Side-chain substitutions in a minibinder against DNA gyrase

Target, DNA gyrase (possibly a single domain): MNGITKQTRRQSYDGIRTRSGERCKLILETLGNRSMTVEEITDELVAAGHLKYYDRNFVAPRLTELKGAGVLEVVGKKPSKRTGKNTAVWAAVRR

Starting minibinder, 94 residues: SLDFLFEKFSPEQKRLYREAERAIKKGDDKGEIRAFRKLAKLASPKFRKIAEKEIRDYEKSLASKGEKEISGEDLLFDMWLLIQKSAHNEKLNQ

Modelled complex:
Amino acid sequence: MNGITKQTRRQSYDGIRTRSGERCKLILETLGNRSMTVEEITDELVAAGHLKYYDRNFVAPRLTELKGAGVLEVVGKKPSKRTGKNTAVWAAVRR
Amino acid sequence: SLDFLFEKFSPEQKRLYREAERAIKKGDDKGEIRAFRKLAKLASPKFRKIAEKEIRDYEKSLASKGEKEISGEDLLFDMWLLIQKSAHNEKLNQ
């Protein structure tokens, strides 16, 4: 165990701090008060220029983290435009 | 905009968050650190320890010319998230 592992992971990513918080903040700003799937959030990040290409892994782990913090919740499911399978719909907790 | 997130803040949390925002906009490094430390005190001990380490790292980065890779705004969001985690954790442990 050691703090070196956490610092090494952060530094090895891009030499600039790429904190989970930066991704979470961007995702929350994109989502706002809407209800969106991981795919829809990812698509909007690409369209806005925050991602160069579709990368679901930028978004999905951050949604789980924000759910664990009580910030987001799953409010429903709807068919994925990409796979046809039901996928979670996410929204900010308002209560 | 993240304004919708303030609905969950207590009056004290909002005041300290705004204090930090003002210091950041002014470029007042000492004011930022003071506000961040006040915010950290709102978290339970587990999350406070984490927040204080992040504040120390930020403080070192300000002194270390060319080594800073996080903005005051980024740290402010991290503090907000840690406070949410702290409050949520207490609800789960009630």
């Amino acid at each position: 165990m050691n703090g070196i592992t956490k610092q090494t992971r952060r530094q090895s990513y891009d030499g600039i701090r790429t904190r989970s918080g930066e991704r979470c903040k961007l995702i929350l700003e994109t989502l706002g008060n809407r209800s969106m799937t991981v795919e829809e959030i990812t698509d909007e990040l690409v369209a806005a220029g925050h991602l160069k290409y579709y990368d679901r892994n930028f978004v999905a782990p951050r949604l789980t983290e924000l759910k664990g913090a009580g910030v987001l919740e799953v409010v429903g499911k709807k068919p994925s435009k990409r796979t046809g399978k039901n996928t979670a719909v996410w929204a900010a907790v308002r209560r | 905009s993240l304004d919708f997130l303030f609905e969950k803040f207590s009056p004290e949390q909002k005041r300290l968050y705004r204090e930090a925002e003002r210091a950041i906009k002014k470029g007042d490094d000492k004011g930022e650190i003071r506000a961040f430390r006040k915010l950290a005190k709102l978290a339970s001990p587990k999350f406070r320890k984490i927040a204080e380490k992040e504040i120390r790292d930020y403080e070192k980065s300000l002194a270390s010319k060319g080594e800073k890779e996080i903005s005051g705004e980024d740290l402010l969001f991290d503090m907000w998230l840690l406070i949410q985690k702290s409050a949520h954790n207490e609800k789960l442990n009630q």

The site centred on two helical stretches of the target, one bearing Gly21, Cys24, Lys25 and Leu28, the other running from Glu65 to Ala69 and leading into a loop at Gly70 and Val71. The binder laid helix 5 across them, with Phe77 on the first and Lys85 and His88 on the second. Its N-terminal loop and helix 1 brought Leu2 and Phe4 alongside.

All structures and binding outcomes here were computed, not measured. Each variant was built on the best design so far, called the reference, and every substitution was in the binder.

1. K8I, I70L and I83V were together predicted to be beneficial and were carried forward. In helix 1, Lys8 had only grazed the target, whereas Ile8 packed against target Val71 and Val93, plausibly better company for an aliphatic side chain. Loop residue 70 stayed on target Arg19, and residue 83 made no steady contact. The pose shifted: binder Asp74 paired with target Lys25, binder Leu81 reached target Cys24, and binder Gln84 traded packing on target Val71 for a hydrogen bond to the Ala69 backbone.

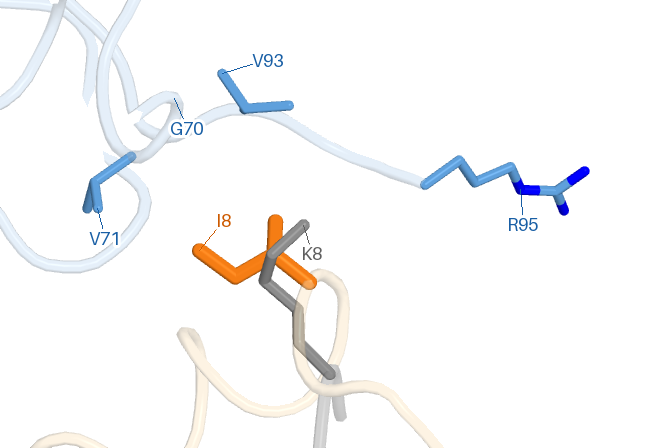
K8I, with the old side chain gray, the new one orange, and target Gly70, Val71, Val93 and Arg95 blue. Each close-up shows one of several predicted models, with close polar atoms joined by dashes; the text counts only contacts that most of the models share.

2. I8K, V83I and A87E gave a poorer predicted binder. The restored Lys8 hydrogen-bonded to the backbone of target Val93 and lay against Arg95, but gave up the valine packing, and binder Gln84 lost its hydrogen bond. Binder residues 83 and 87 made no steady contact, so position 8 was the likeliest cause.

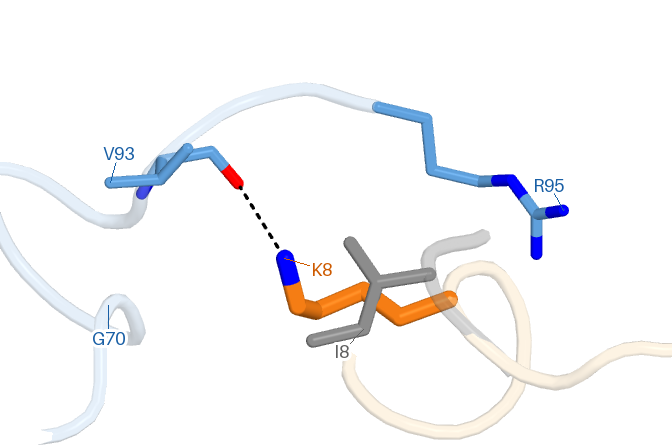
I8K near target Gly70, Val93 and Arg95, with the old binder laid onto the new pose.

3. F77N with H88T was predicted to be strongly deleterious. Binder Phe77 had covered target Gly21, Cys24, Lys25 and Leu28, while binder His88 had rested on target Ala69 and Gly70. The variant could not be placed reliably. Small polar side chains probably could not replace the rings' packing, though the two effects were inseparable.

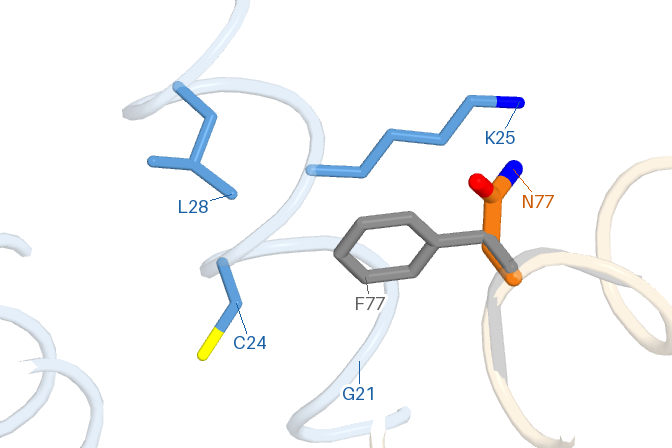
F77N laid onto the earlier pose, with target Gly21, Cys24, Lys25 and Leu28.

4. F4Y, I8Y and F77W made a poorer predicted binder. Binder Phe4 had touched target Leu28, Gly32, Asn33 and Ala92; tyrosine kept only Ala92 and added Arg94. Binder Tyr8 left the target's valines for Arg95, and binder Trp77 lost target Cys24 and Leu28. The pose moved, suggesting that the larger side chains did not all fit.

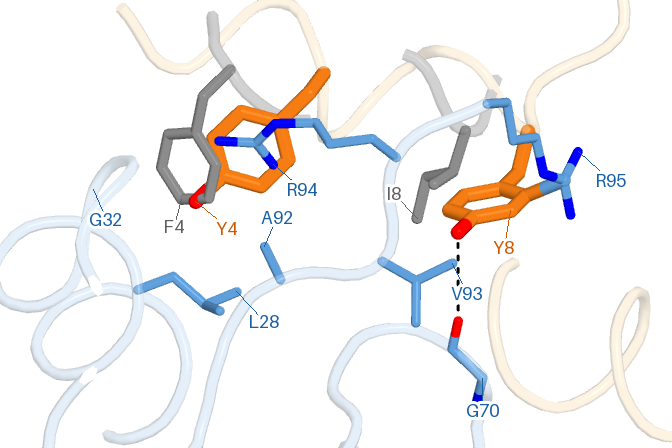
F4Y and I8Y among target Leu28, Gly32, Ala92, Arg94 and Arg95.

5. L75A and N89Q produced a better predicted binder, which became the reference. Neither helix 5 position touched the target steadily, before or after. Binder Ile8 lost target Val93, and binder Glu54 came near the like-charged target Asp14, so the contacts did not explain the gain. Both new residues generally favor helices, which may have helped.

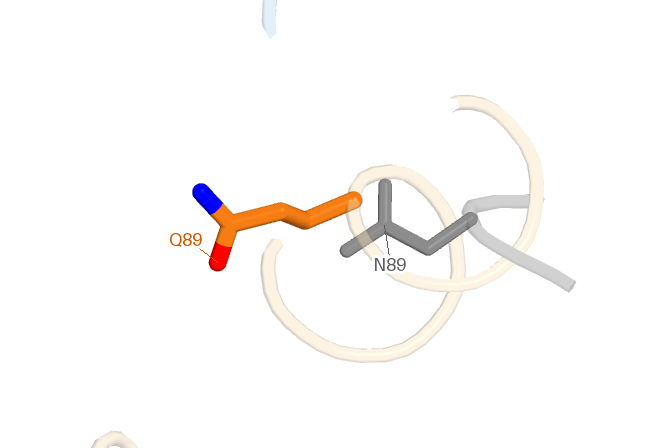
N89Q, with no target residue close enough to be drawn.

6. The combination of L5I, K60N and K85E was predicted to be highly deleterious. Binder Lys85 had formed a salt bridge with target Glu65; glutamate retained only the packing on target Ala69. Binder residue 5 was marginal to the interface and residue 60 outside it, which pointed to the charge reversal beside an acidic partner.

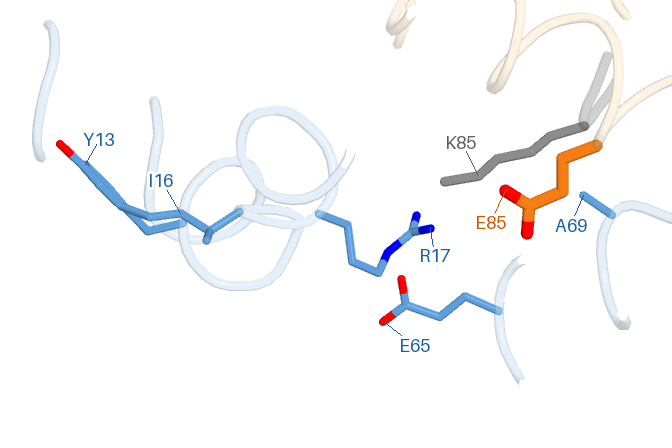
K85E with target Tyr13, Ile16, Arg17, Glu65 and Ala69.

7. F4M, F77Y and H88S yielded a much poorer predicted binder. No dependable pose emerged from which to read new contacts. The binder lost the rings that had lain on target Gly32 and Gly70 and gained a hydroxyl at position 77, which had faced target Cys24 and Leu28. Any of these could have been costly.

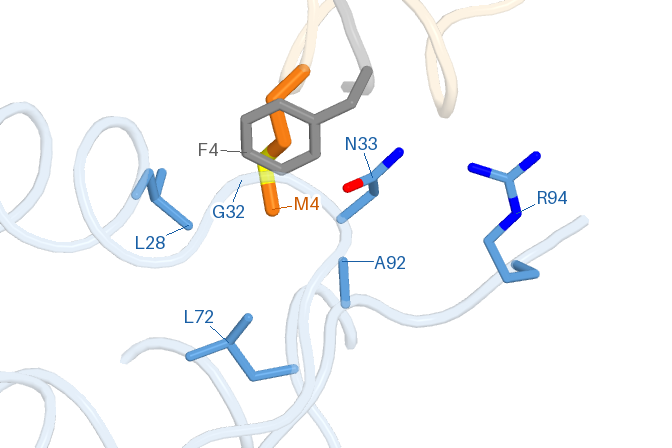
F4M near target Leu28, Gly32, Asn33 and Ala92.

8. D78Q and Q84L were predicted to be strongly deleterious. Binder Asp78 had paired with target Arg17, while glutamine, in a shifted pose, touched target Ile4 and Gly21. Binder Leu84 only brushed the surface, and its side chain could not donate glutamine's hydrogen bond to the target Ala69 backbone. That lost bond was a plausible cause, though not an isolated one.

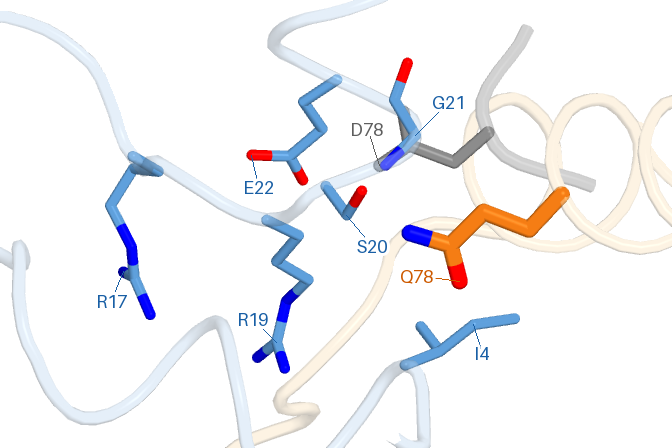
D78Q with target Ile4, Arg17, Arg19 and Gly21.

9. With D74N and Q84A, the design was a far poorer predicted binder. Binder Asn74 hydrogen-bonded to target Glu22 and Lys25, removing a like-charge pairing with the former but sacrificing the salt bridge to the latter. Binder Ala84 lost the hydrogen bond to target Ala69, and as the pose moved, binder Lys85 parted from target Glu65. The new bonds apparently did not compensate.

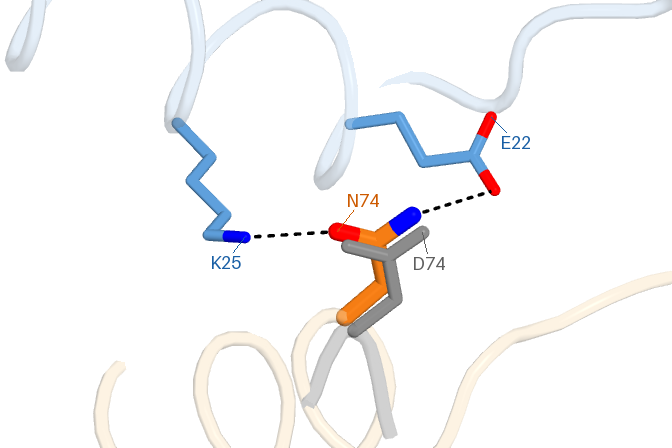
D74N beside target Glu22 and Lys25.

10. K60M, F77L and K85R were predicted to be very deleterious. Binder Leu77 held target Gly21 and Lys25 but missed Cys24 and Leu28, suggesting that hydrophobicity alone was insufficient. Binder Arg85 kept its charge yet lost the bridge to target Glu65, and residue 60 remained off the interface. In the altered pose, binder Phe4 also left target Gly32 and Asn33.

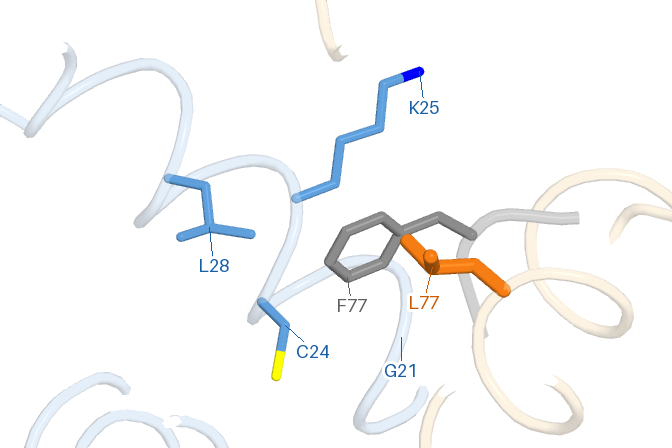
F77L against target Gly21, Cys24, Lys25 and Leu28.

11. L2E, F47G and Q84A resulted in a much poorer predicted binder. Binder Leu2 had lain across target Lys25, Leu28 and Glu29; glutamate found no lasting contact, perhaps repelled by Glu29. Binder Ala84 again lacked the hydrogen bond, and the pose shifted. Position 47 made no steady target contact, but glycine there may have destabilized the binder's helix 4.

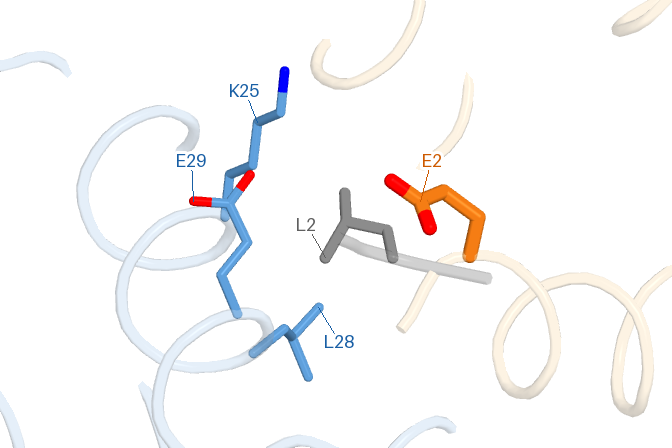
L2E near target Lys25, Leu28 and Glu29.

12. E7D plus F77W was predicted to be strongly deleterious. Binder residue 7 was peripheral in either form, making the tryptophan the likelier cause. It touched target Gly21, Lys25 and Leu28 but again missed Cys24. The binder shifted, perhaps to accommodate the larger ring, and its Asp74 lost the bridge to target Lys25.

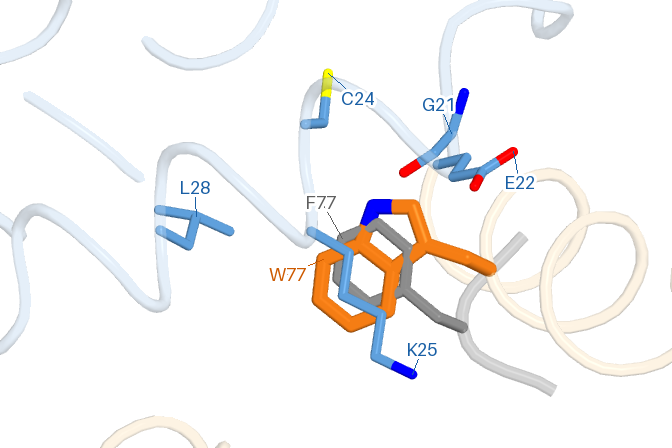
F77W with target Gly21, Glu22, Cys24, Lys25 and Leu28.

13. K60E and F77I gave a far poorer predicted binder. Like leucine, binder Ile77 reached only target Gly21 and Lys25, while residue 60 still had no steady contact. The pose changed, and both the salt bridge of binder Asp74 and the hydrogen bond of binder Gln84 disappeared. The phenyl ring thus seemed to seat helix 5 for its polar contacts.

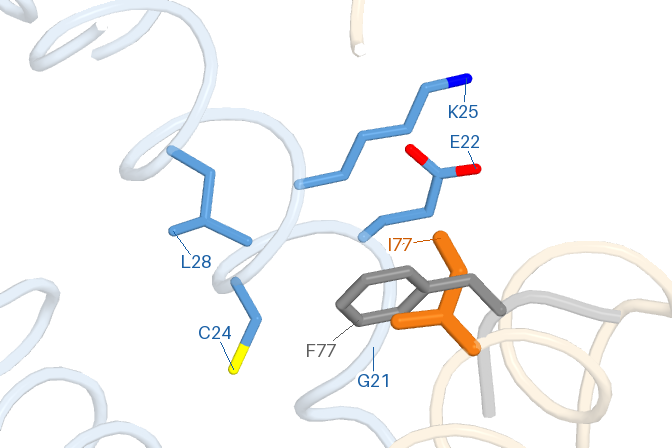
F77I with target Gly21, Glu22, Cys24, Lys25 and Leu28.

14. E7P and D78T were predicted to be beneficial and entered the reference. Binder Pro7, like the glutamate before it, only skimmed the target's C-terminus. Binder Thr78 gave up the salt bridge to target Arg17 and lightly touched Gly21 and Glu22. Removing an acid near target Glu22 may have helped, as may the departure of binder Glu54 from target Asp14, but neither substitution was tested alone.

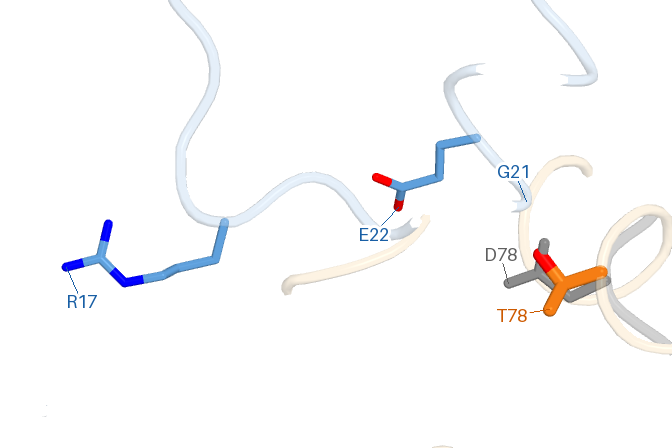
D78T near target Arg17, Gly21 and Glu22.

15. L2M, F77Y and L81A made a much poorer predicted binder, with no trustworthy placement on the target. Binder Leu81 had packed against target Cys24 and Leu66, adjoining the surface covered by binder Phe77 and Leu2. Shortening it while altering both of those probably disrupted the hydrophobic centre of the interface.

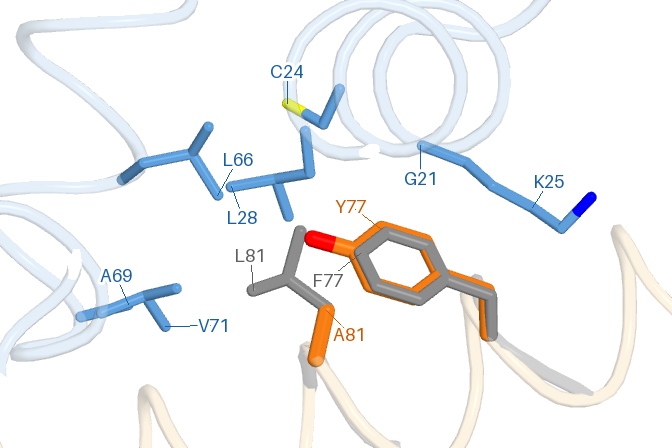
F77Y and L81A laid onto the earlier pose, with target Gly21, Cys24, Leu28 and Leu66.

16. I8G, D74N and H88F were predicted to be highly deleterious. Binder Gly8 lost target Val71, binder Asn74 lost the bridge to target Lys25, and the pose moved. Binder Phe88 preserved histidine's contacts with target Ala69 and Gly70, so suspicion fell more on the first two substitutions.

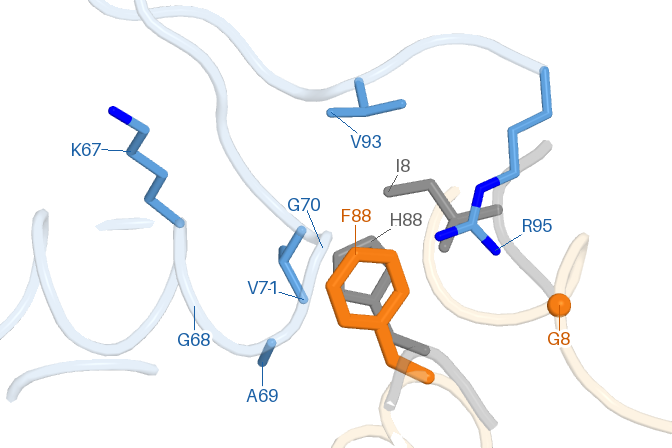
H88F and I8G with target Ala69, Gly70, Val71 and Arg95.

17. L2V, E54D and L70E were predicted to be about neutral, and the reference stood. Binder Val2 made only glancing contacts, binder Asp54 lost a salt bridge to target Arg19, and binder Glu70 sat near the like-charged target Glu22. A new hydrogen bond from the binder's Ser1 backbone to target Glu29 may have offset these changes, or these peripheral contacts may have counted for little.

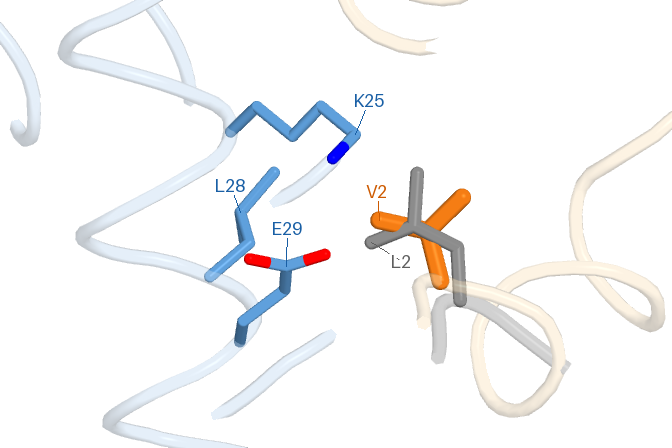
L2V beside target Lys25, Leu28 and Glu29.

18. Q84A with K85I was a far poorer predicted binder. Its binding mode could not be modelled with confidence. Neither new side chain could supply the hydrogen bond to target Ala69 or the salt bridge to target Glu65, consistent with those interactions holding this end of helix 5 in place.

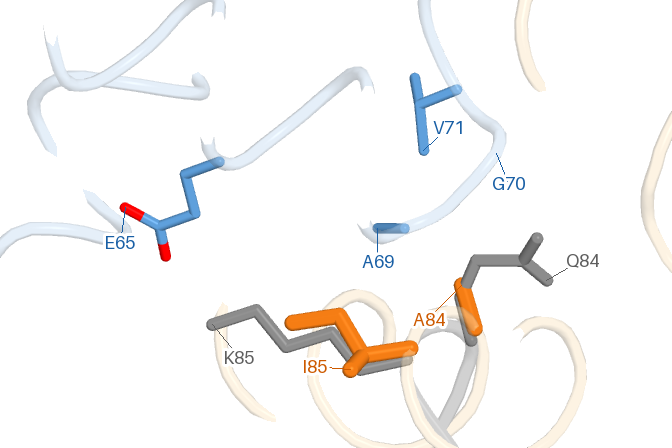
K85I and Q84A laid onto the earlier pose, with target Glu65, Ala69, Gly70 and Val71.

19. F4H and P7K were predicted to be strongly deleterious. Binder His4 stayed on target Gly32 and Asn33 and even hydrogen-bonded to the Gly32 backbone, but lost Leu28 and Ala92. That nonpolar packing probably mattered more than the new bond. Binder Lys7 only grazed target Arg95, though its positive charge may also have hurt.

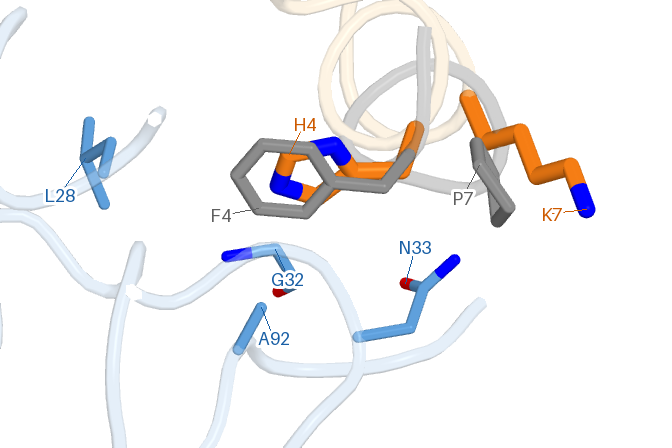
F4H and P7K with target Leu28, Gly32, Asn33 and Ala92.

The best design was variant 14, carrying E7P, K8I, I70L, L75A, D78T, I83V and N89Q. It was a far better predicted binder than the starting design, with a confidently modelled interface.

Final sequence: SLDFLFPIFSPEQKRLYREAERAIKKGDDKGEIRAFRKLAKLASPKFRKIAEKEIRDYEKSLASKGEKELSGEDALFTMWLLVQKSAHQEKLNQ

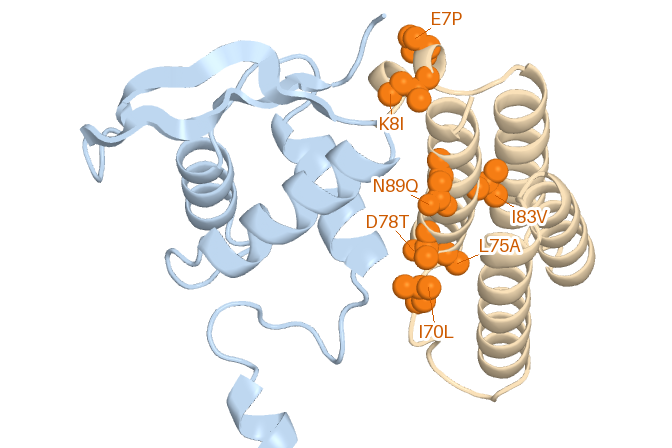
The final complex, with the target pale blue, the binder pale orange, and side chains that differ from the start as orange spheres.

The predictions favored a closely fitted hydrophobic centre: binder Phe77 on target Gly21, Cys24, Lys25 and Leu28, with binder Leu81 beside it on target Cys24 and Leu66. They also favored phenylalanine at binder position 4, reaching target Leu28 and Ala92, and an aliphatic Ile8, which joined binder Trp80 on target Val71. Around these, the preferred binder had an acid at 74 for target Lys25, glutamine at 84 for the target Ala69 backbone, lysine at 85 for target Glu65, and a histidine ring at 88 over target Ala69 and Gly70. The salt bridges from binder positions 54 and 78 appeared dispensable, and position 2 accepted valine.

Because substitutions always came in groups, these assignments remained inferences. On that basis, the predictions argued against replacing binder Phe77 with anything larger, smaller or more polar, exchanging Phe4 or Ile8, neutralizing Asp74, or giving up the polar contacts of Gln84 and Lys85.